# Fitting an antibody to recombination endonuclease VII

The site addressed here on recombination endonuclease VII poses a mixed chemical problem. Near the target's N-terminus, a phenylalanine, a valine and a proline lie among charged side chains and short strands. A binder has to cover the nonpolar surface while leaving the neighbouring polar groups with partners or access to water.

Target sequence: MARFKECFKCKTVQPLTEFYKHQAMADGHLNKCKTCTKNDVATHRLQNIEKIRAYDRRRAKLPKRAKAAQEISAAWKQADKRRMKAHNAVARALKAGKLVRQPCIRCGKQKSIAHHEDYDYSLKVMWLCQPCHKQRHKELNASSF

Starting antibody Fv: VH: QVQLVQSGAEVKKPGSSVKVSCKASGGSVRKQVISWVRQAPGQGLEWMGWILAGKGMTNYAQKFQGRVIITADESSNTAYMELNSLKSEDTAVYYCAKLVLLRSKDKPDSPGTNVLIWGQGTMVTVSS VL: DIVLTQTPLSLPVSLGDQASISCRSSQSLLDSDGDSYLHWYLQKPGQSPKLLIYKASNRDSGVPDRFSGSGSGTDFTLKISRVEAEDLGVYFCSQISTEGPFTFGAGTKLELK

Predicted starting complex, target first:
């Protein structure tokens, strides 16, 4: 049965259809309304664009290495290239609206980041808040962002 | 407790319009669902529509679609209901009512529900 | 649209009597949380409706113990164990939906014989 629900952010009572579905919630819907969620995603997208540009600028300034280090650097560049390709693909998909940032899949926290289990599948991401993201890295015993 | 105070009684001629006001205190009309319900003398309650001003949303009962206009003014914290092309059968008390969330004290694990808290009513009489 | 059918429409009583009012819904009001979203209001003469019972069985603050609500799904009952003069008026069952109109029962007038 359809009900009214209060958004925890804007404190506005709204029809339940104004809240995105989420099977982990008691009423099957997130506690933040669609409008507030869209506004938060748009703000986060703008912040991420500047972070991505700053990262790309730093990487473009990587110093050249001596001849003996080139083979190690080439392997490192290939691994880094895969990670960067995956991150750029996510950034482009977010900008184009083909991928929408979601609340943390583990705890529902709205401030989430894209986590890759496999960089070869660049758009296959888990949305995790910072604490859950750190916990996932501990579970994988791997280095990441 | 939030109170809803409505405008005074009105006497209208057939074919005219009436605009009833509903001033909210204790909370912003922008954040609340304000519903309008009428009651003809000796009759039951008839839902007319609701407004959620902060989202630009309205919902009208089919019977009143095209004749009723529900609006809100955030600066005066007041909702309005305008009924056009009045007929004698529109003679009724017109109530505004606000959705309020209640939680069960006897069942604290149960989710709350929205119920109606009613204004005092406005009598509108339509006669020649 | 959810139709609420109240019976009886008129209920003459003597003070001290038990009273029982029925509300039947055309569709189940039972939600996935196990609660039925039916509410009862009392409209005393010359007054606006006041909430009495919410979610079938929960008394609003200040409502005396002589009022009890029961039922689930489509069939609901409001009972008054000992009618007092202040209980006279019209009782309405009600439901609120976002997918259709808010609807009310036709009312049951509790009145002295």
């Amino acid at each position: 049965m359809a009900r009214f629900k209060e958004c925890f952010k804007c404190k506005t009572v709204q029809p339940l259809t104004e809240f995105y579905k989420h099977q982990a919630m008691a009423d099957g819907h997130l506690n933040k309304c669609k409008t507030c969620t869209k506004n938060d995603v748009a703000t986060h997208r703008l912040q991420n664009i500047e972070k991505i540009r700053a990262y790309d600028r730093r990487r473009a300034k990587l110093p050249k290495r001596a001849k003996a280090a080139q083979e190690i650097s080439a392997a490192w560049k290939q691994a880094d290239k895969r990670r960067m390709k995956a991150h750029n693909a996510v950034a482009r998909a977010l900008k184009a609206g083909k991928l929408v940032r979601q609340p943390c899949i583990r705890c529902g926290k709205q401030k989430s980041i894209a986590h890759h289990e496999d960089y070869d599948y660049s758009l296959k991401v888990m949305w995790l808040c910072q604490p859950c993201h750190k916990q996932r890295h501990k579970e994988l015993n791997a280095s990441s962002f | 407790q939030v109170q809803l105070v409505q405008s005074g009684a009105e006497v209208k001629k057939p074919g005219s319009s009436v605009k009833v006001s509903c001033k909210a205190s204790g909370g912003s009309v922008r954040k609340q669902v304000i519903s309008w319900v009428r009651q003809a003398p000796g009759q039951g309650l008839e839902w007319m529509g609701w407004i959620l001003a902060g989202k630009g949303m309205t919902n009208y009962a089919q019977k009143f679609q095209g004749r009723v206009i529900i609006t809100a003014d955030e600066s005066s914290n007041t909702a309005y209901m305008e009924l056009n092309s009045l007929k004698s059968e529109d003679t009724a008390v017109y109530y505004c009512a606000k959705l309020v969330l209640l939680r069960s004290k006897d069942k604290p694990d149960s989710p709350g529900t929205n119920v109606l808290i009613w204004g005092q009513g406005t009598m509108v009489t339509v006669s020649s | 649209d959810i139709v609420l059918t109240q019976t009886p429409l008129s209920l003459p009583v003597s003070l001290g009597d038990q009273a029982s009012i029925s509300c039947r819904s055309s569709q189940s009001l039972l939600d996935s949380d196990g609660d039925s979203y039916l509410h009862w209001y009392l409209q005393k003469p010359g007054q606006s409706p006041k909430l009495l019972i919410y979610k079938a069985s929960n008394r609003d603050s200040g409502v005396p113990d002589r009022f009890s609500g029961s039922g689930s799904g489509t069939d609901f009952t409001l009972k008054i164990s000992r009618v007092e003069a202040e209980d006279l008026g019209v009782y309405f069952c009600s439901q609120i939906s976002t997918e259709g109109p808010f609807t009310f029962g036709a009312g049951t007038k509790l009145e002295l014989k």

Every structure and every effect on binding described here comes from a prediction model, and none is measured. Antibody residues carry H: or L: for the heavy or light chain and are numbered sequentially along each; residues without a prefix belong to the target.

At the start, H:V33, H:W50, H:L99, L:I96, L:T98 and L:F102 surround F4. L:D31 and L:D33 form salt bridges with R3, while H:K55 hydrogen-bonds to Q14 and T35. Each step is compared with the current lead, initially this design.

## The target's strands and the surroundings of F4

Step 1. Once H:R30->S + H:K31->R is introduced, the predicted interaction persists essentially unaltered. In CDR-H1, H:R30 only grazes T12, and serine makes no lasting contact. The backbone hydrogen bond from position 31 to V13 gives way to light contact with C10, T12 and V13, at no evident net cost. The pair is not kept.

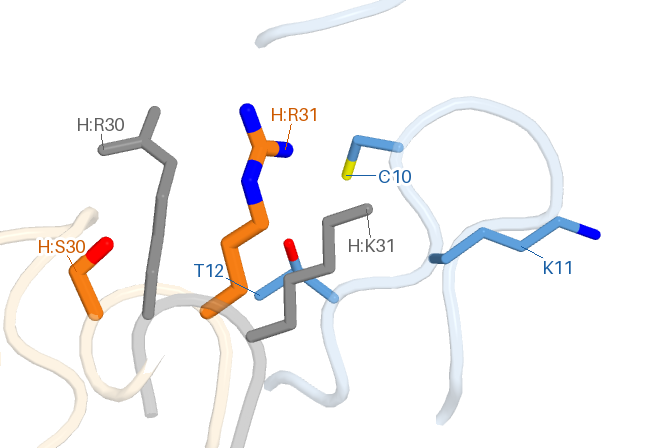
H:R30->S + H:K31->R near C10, K11 and T12, with old side chains in gray, new ones in orange and target residues in blue. In every panel, a dashed line is a polar contact in that particular model; the description keeps to bonds found in a majority of the models.

Step 2. The binder bearing H:M57->V + L:I96->R is predicted to engage the target less tightly than the current lead does, and is dropped. H:M57 in CDR-H2 lies against P15 and E18, and L:I96 in CDR-L3 against F4. The variant cannot be placed reliably. Valine may lack the reach, or arginine may bring a charge into a nonpolar cluster.

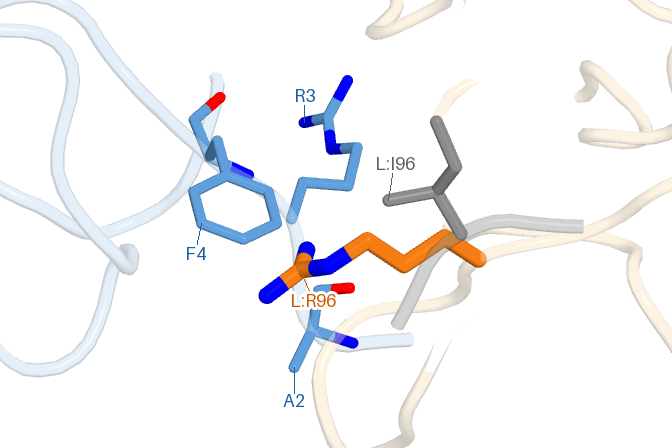
L:I96->R beside A2, R3 and F4, overlaid on the earlier design's pose.

Step 3. Our model suggests that H:K31->R alone does not appreciably affect recognition of the target. Arginine rests against K11 and T12 and preserves the bond to V13, which joins two backbones and needs no particular side chain. The lead stays as it is.

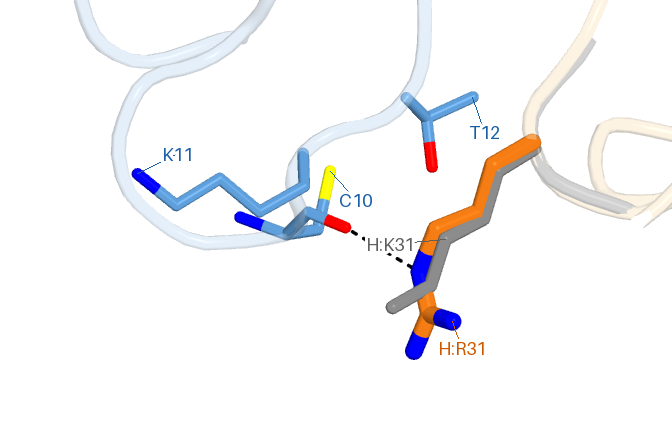
H:K31->R next to C10, K11 and T12.

Step 4. With H:M57->K + L:T98->D, the binder is computed to underperform the current lead, and is set aside. Methionine covers P15 and E18, while the CDR-L3 threonine nestles among A2, R3, F4 and P15. No dependable pose emerges for their replacements. Both add charge near nonpolar surface, where shedding water may cost more than a nearby opposite charge repays.

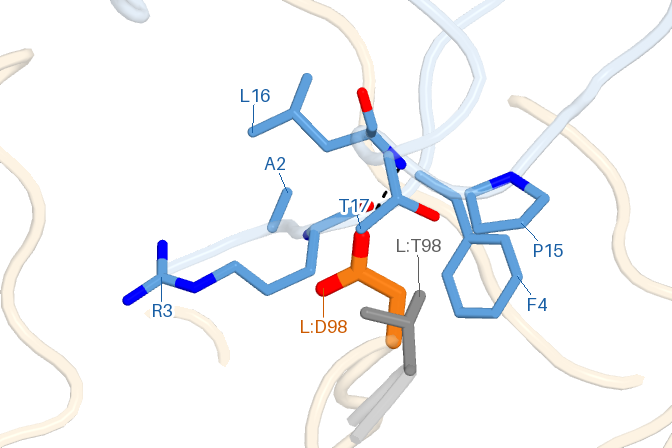
L:T98->D among A2, R3, F4 and P15.

## The light-chain flank

Step 5. If L:N58->D is made, the binder is expected to bind about equally well. Neither residue at this CDR-L2 position holds a contact with the target, so the added charge apparently has nothing to act on. It is not adopted.

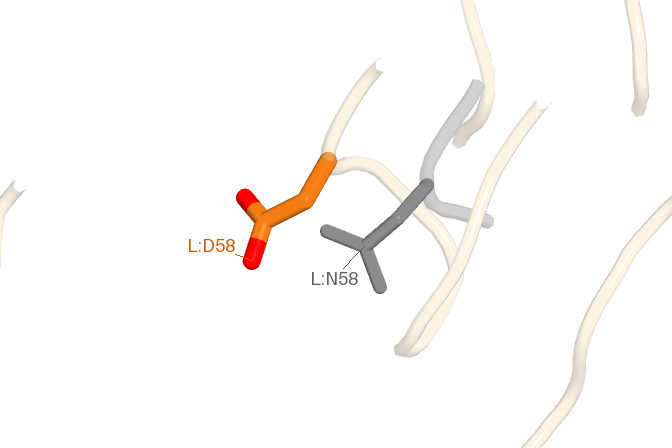
L:N58->D, with no target residue close enough to be drawn.

Step 6. Once L:L29->T + L:Y37->F is introduced, the modelled interaction stays much the same, as does the lead. In CDR-L1, position 29 brushes M1 either way. Phenylalanine still lies against R3 but loses tyrosine's hydrogen bond to it and the contact with M1. Meanwhile, H:N114 in CDR-H3 gains a hydrogen bond to the F4 backbone. The hydroxyl seems dispensable here, although that gain could mask a loss.

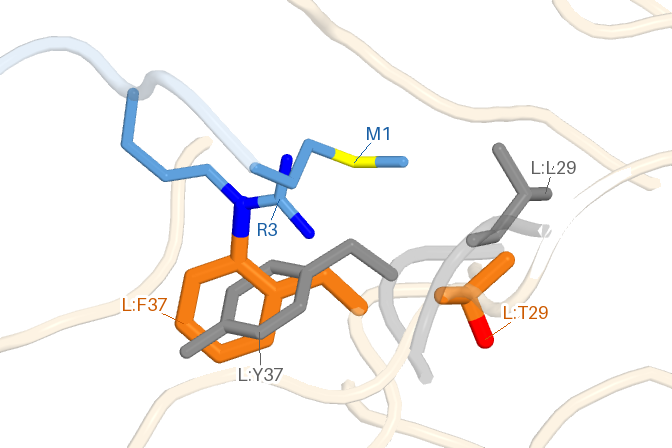
L:L29->T + L:Y37->F beside M1 and R3.

## The backbone at V13 and the neighbouring loops

Step 7. The binder bearing H:L52->Q is predicted to engage the target more tightly than the current lead does, and takes its place. Leucine in CDR-H2 leans on T12 and Q14, both polar, whereas glutamine hydrogen-bonds to the V13 backbone. An amide plausibly suits this strand by satisfying a polar group that leucine cannot. The H:N114 bond to F4 also appears, though it brought no net benefit in step 6.

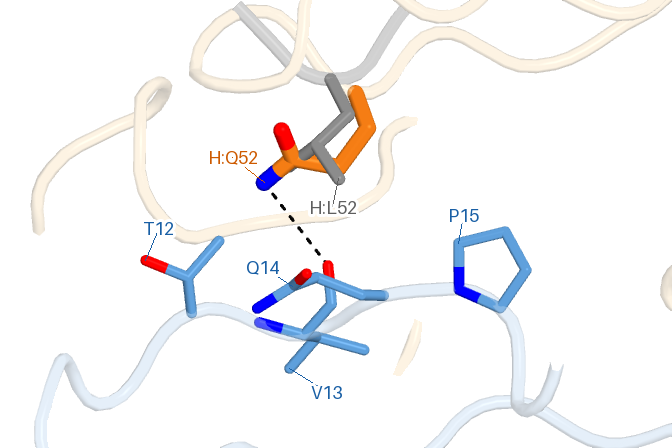
H:L52->Q alongside T12, V13, Q14 and P15.

Step 8. Our model suggests that H:G112->N + L:S32->L leaves recognition about where it is. Asparagine in CDR-H3 loses glycine's faint contact with R3, and leucine in CDR-L1 only skims A26, as serine does. Extra bulk at these margins finds little to hold, and neither swap is kept.

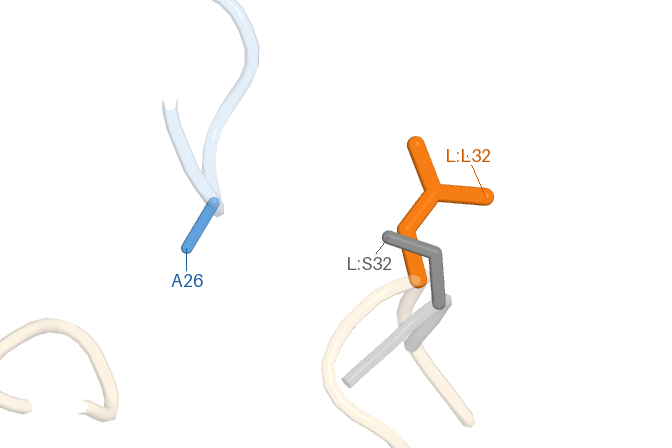
L:S32->L near A26.

Step 9. With H:Q52->Y + H:N114->F, the binder is computed to fall far below the current lead, and is discarded. Both original amides bond to target backbone, at V13 and F4 respectively, and H:N114 also touches F4. The variant has no trustworthy pose. The rings may crowd the strands while removing those bonds, but their separate effects are unknown.

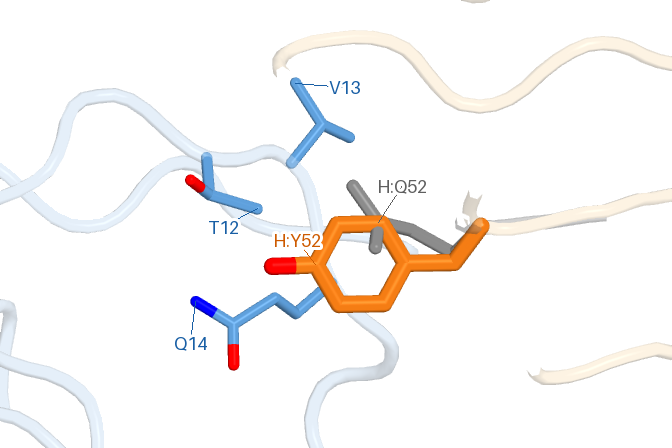
H:Q52->Y by T12, V13 and Q14, overlaid on the earlier design's pose.

## The N-terminal residues and the rim

Step 10. If H:R30->N + L:T98->S is made, the binder is expected to bind better, and it becomes the lead. Position 30 trades its slight contact with T12 for contact with the target's R106. Serine retains the backbone hydrogen bond to A2 and contact with F4 and P15, but no longer presses against A2 and R3. H:K55 loses a salt bridge with E18. Removing a positive charge near R106 could help, as could trimming a methyl group in a snug spot; neither swap is tested alone.

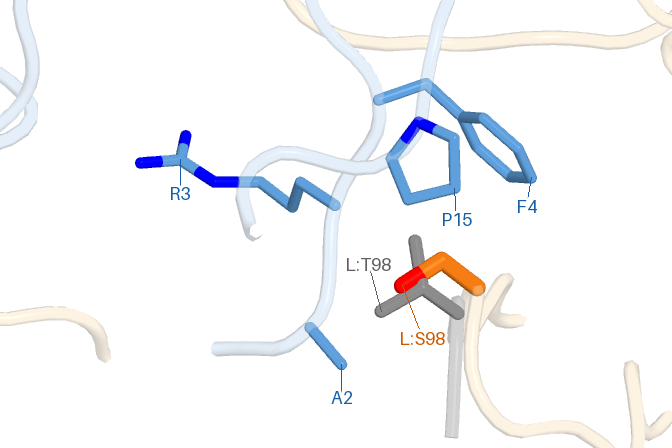
L:T98->S among A2, R3, F4 and P15, with the old binder overlaid on the new pose.

Step 11. Once L:Y37->I + L:I96->N is introduced, the predicted interaction weakens, so the lead stands. Isoleucine at position 37 touches M1 but loses both the packing and the hydrogen bond with R3. Asparagine at position 96 hardly reaches F4. Since phenylalanine was tolerated in step 6, the likely losses are the ring against R3, the nonpolar cover on F4, or both.

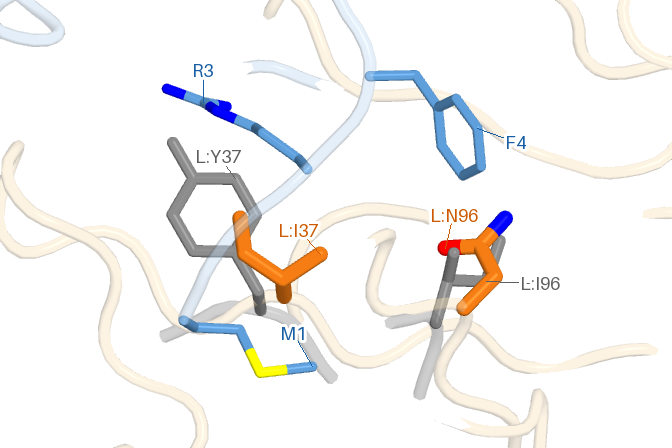
L:Y37->I + L:I96->N around M1, R3 and F4.

Step 12. The binder bearing H:K31->R + H:G112->P is predicted to engage the target more tightly than the current lead does, and is carried forward. Arginine repeats lysine's contact with K11 and backbone bond to V13. Position 112 has no stable target contact before or after, while L:S98 gains contact with R3. These contacts explain little. Arginine alone was neutral in an earlier background, so proline may help by stiffening CDR-H3, but that remains an inference.

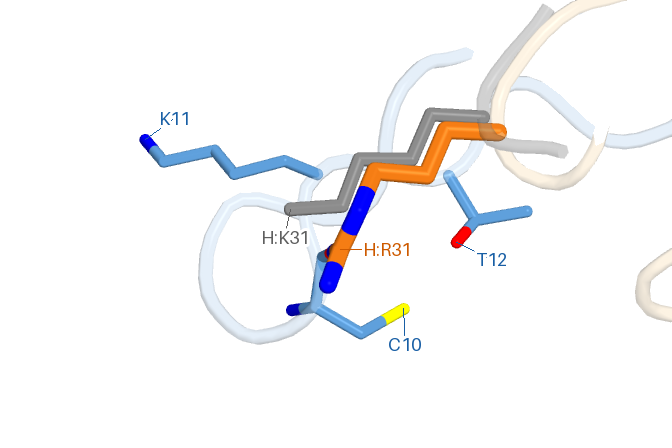
H:K31->R beside C10, K11 and T12.

## The heavy-chain face and its CDR-L3 neighbour

Step 13. Our model suggests that H:V33->F + H:L101->F severely hinders recognition, and the pair is rejected. H:V33 in CDR-H1 fits against F4 and V13, and H:L101 in CDR-H3 against E6. The variant yields no reliable placement. Both positions stay nonpolar, so the trouble is probably the size or shape of one or both rings.

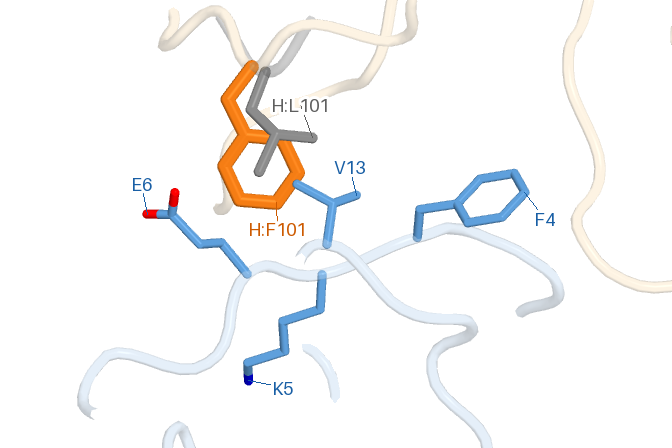
H:L101->F near F4, K5, E6 and V13, overlaid on the earlier design's pose.

Step 14. With H:A53->S + H:D106->N, the binder is computed to perform like the current lead, which is retained. Alanine in CDR-H2 has no persistent contact, and serine merely grazes the target's I105 and R106. H:D106 in CDR-H3 stays clear of the target, as does its replacement.

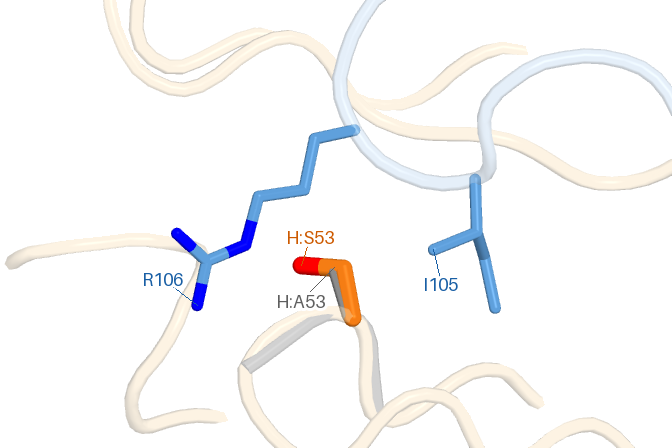
H:A53->S near the target's I105 and R106, with the old binder overlaid on the new pose.

Step 15. If H:D106->N is made alone, the binder is again expected to bind about equally well. With no steady contact for either residue, this charge seems unimportant to recognition. The swap is left out.

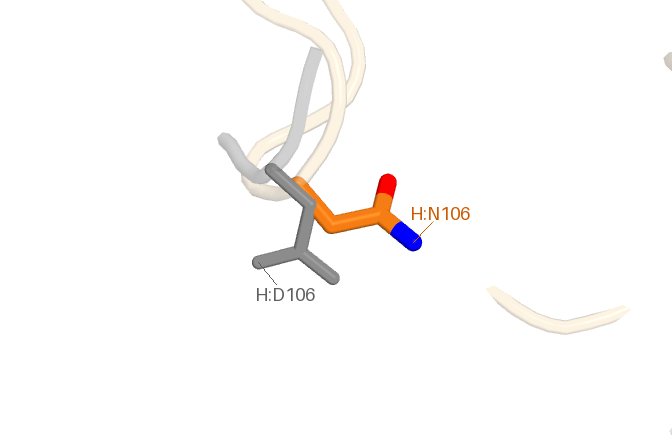
H:D106->N, with no target residue within drawing range.

Step 16. Once H:Q52->N + L:S98->T is introduced, the predicted interaction weakens sharply, and the lead is unchanged. Asparagine still bonds to the V13 backbone. Threonine keeps serine's contacts and adds packing against A2, so lost contacts do not explain the drop. Threonine accompanied glutamine in the step 7 lead, which casts suspicion on the shorter amide, perhaps through strained geometry. However, the two swaps are not separated in this background.

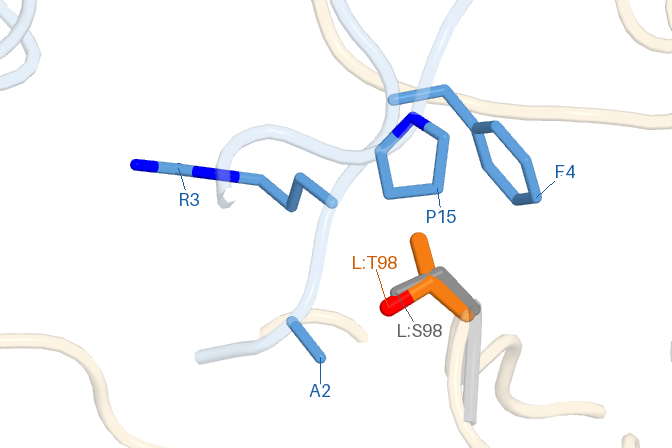
L:S98->T among A2, R3, F4 and P15, with the old binder overlaid on the new pose.

## What the target asks of a binder

The best design is the step 12 lead, carrying H:R30->N + H:K31->R + H:L52->Q + H:G112->P + L:T98->S. It is predicted to bind far better than the start, with moderate confidence in the modelled interface.

Final sequence: VH: QVQLVQSGAEVKKPGSSVKVSCKASGGSVNRQVISWVRQAPGQGLEWMGWIQAGKGMTNYAQKFQGRVIITADESSNTAYMELNSLKSEDTAVYYCAKLVLLRSKDKPDSPPTNVLIWGQGTMVTVSS VL: DIVLTQTPLSLPVSLGDQASISCRSSQSLLDSDGDSYLHWYLQKPGQSPKLLIYKASNRDSGVPDRFSGSGSGTDFTLKISRVEAEDLGVYFCSQISSEGPFTFGAGTKLELK

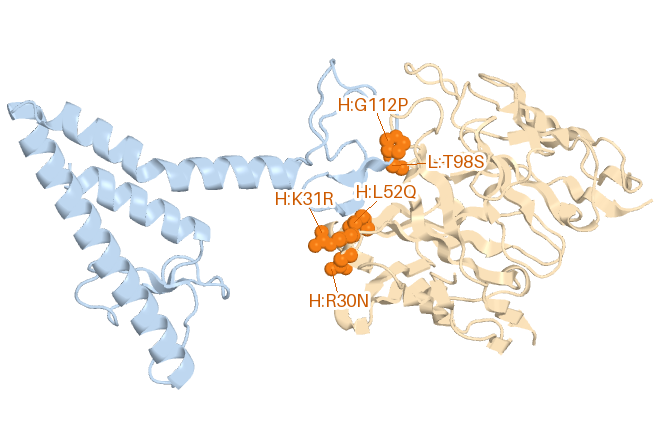
The whole final complex, with the target in pale blue, the binder in pale orange and side chains that differ from the start as orange spheres.

The predictions favor a close-fitting nonpolar enclosure for F4, built from H:V33, H:W50, H:L99, L:I96 and L:F102, with H:W50 and H:M57 covering P15. Around it they favor hydrogen bonds to the target's backbone: the side chains of H:Q52 and H:N114 address V13 and F4, while the main chains of H:R31 and L:S98 address V13 and A2. Glutamine at H:52 has the clearest support, being the only gain from a single swap. Serine at L:98, asparagine at H:30 and proline at H:112 are supported only as parts of pairs.

In the final model, R3 meets the acid of L:D31 and the ring of L:Y37, and H:K55 supplies polar partners for Q14, T35 and E18. Although they rest on paired swaps, the predictions argue against new charges or bulky rings around F4 and P15, against losing the ring at L:37 together with the nonpolar side chain at L:96, and against shortening H:Q52 while enlarging L:S98. Changing charge at L:58 or H:106, away from the contact surface, is predicted to achieve little.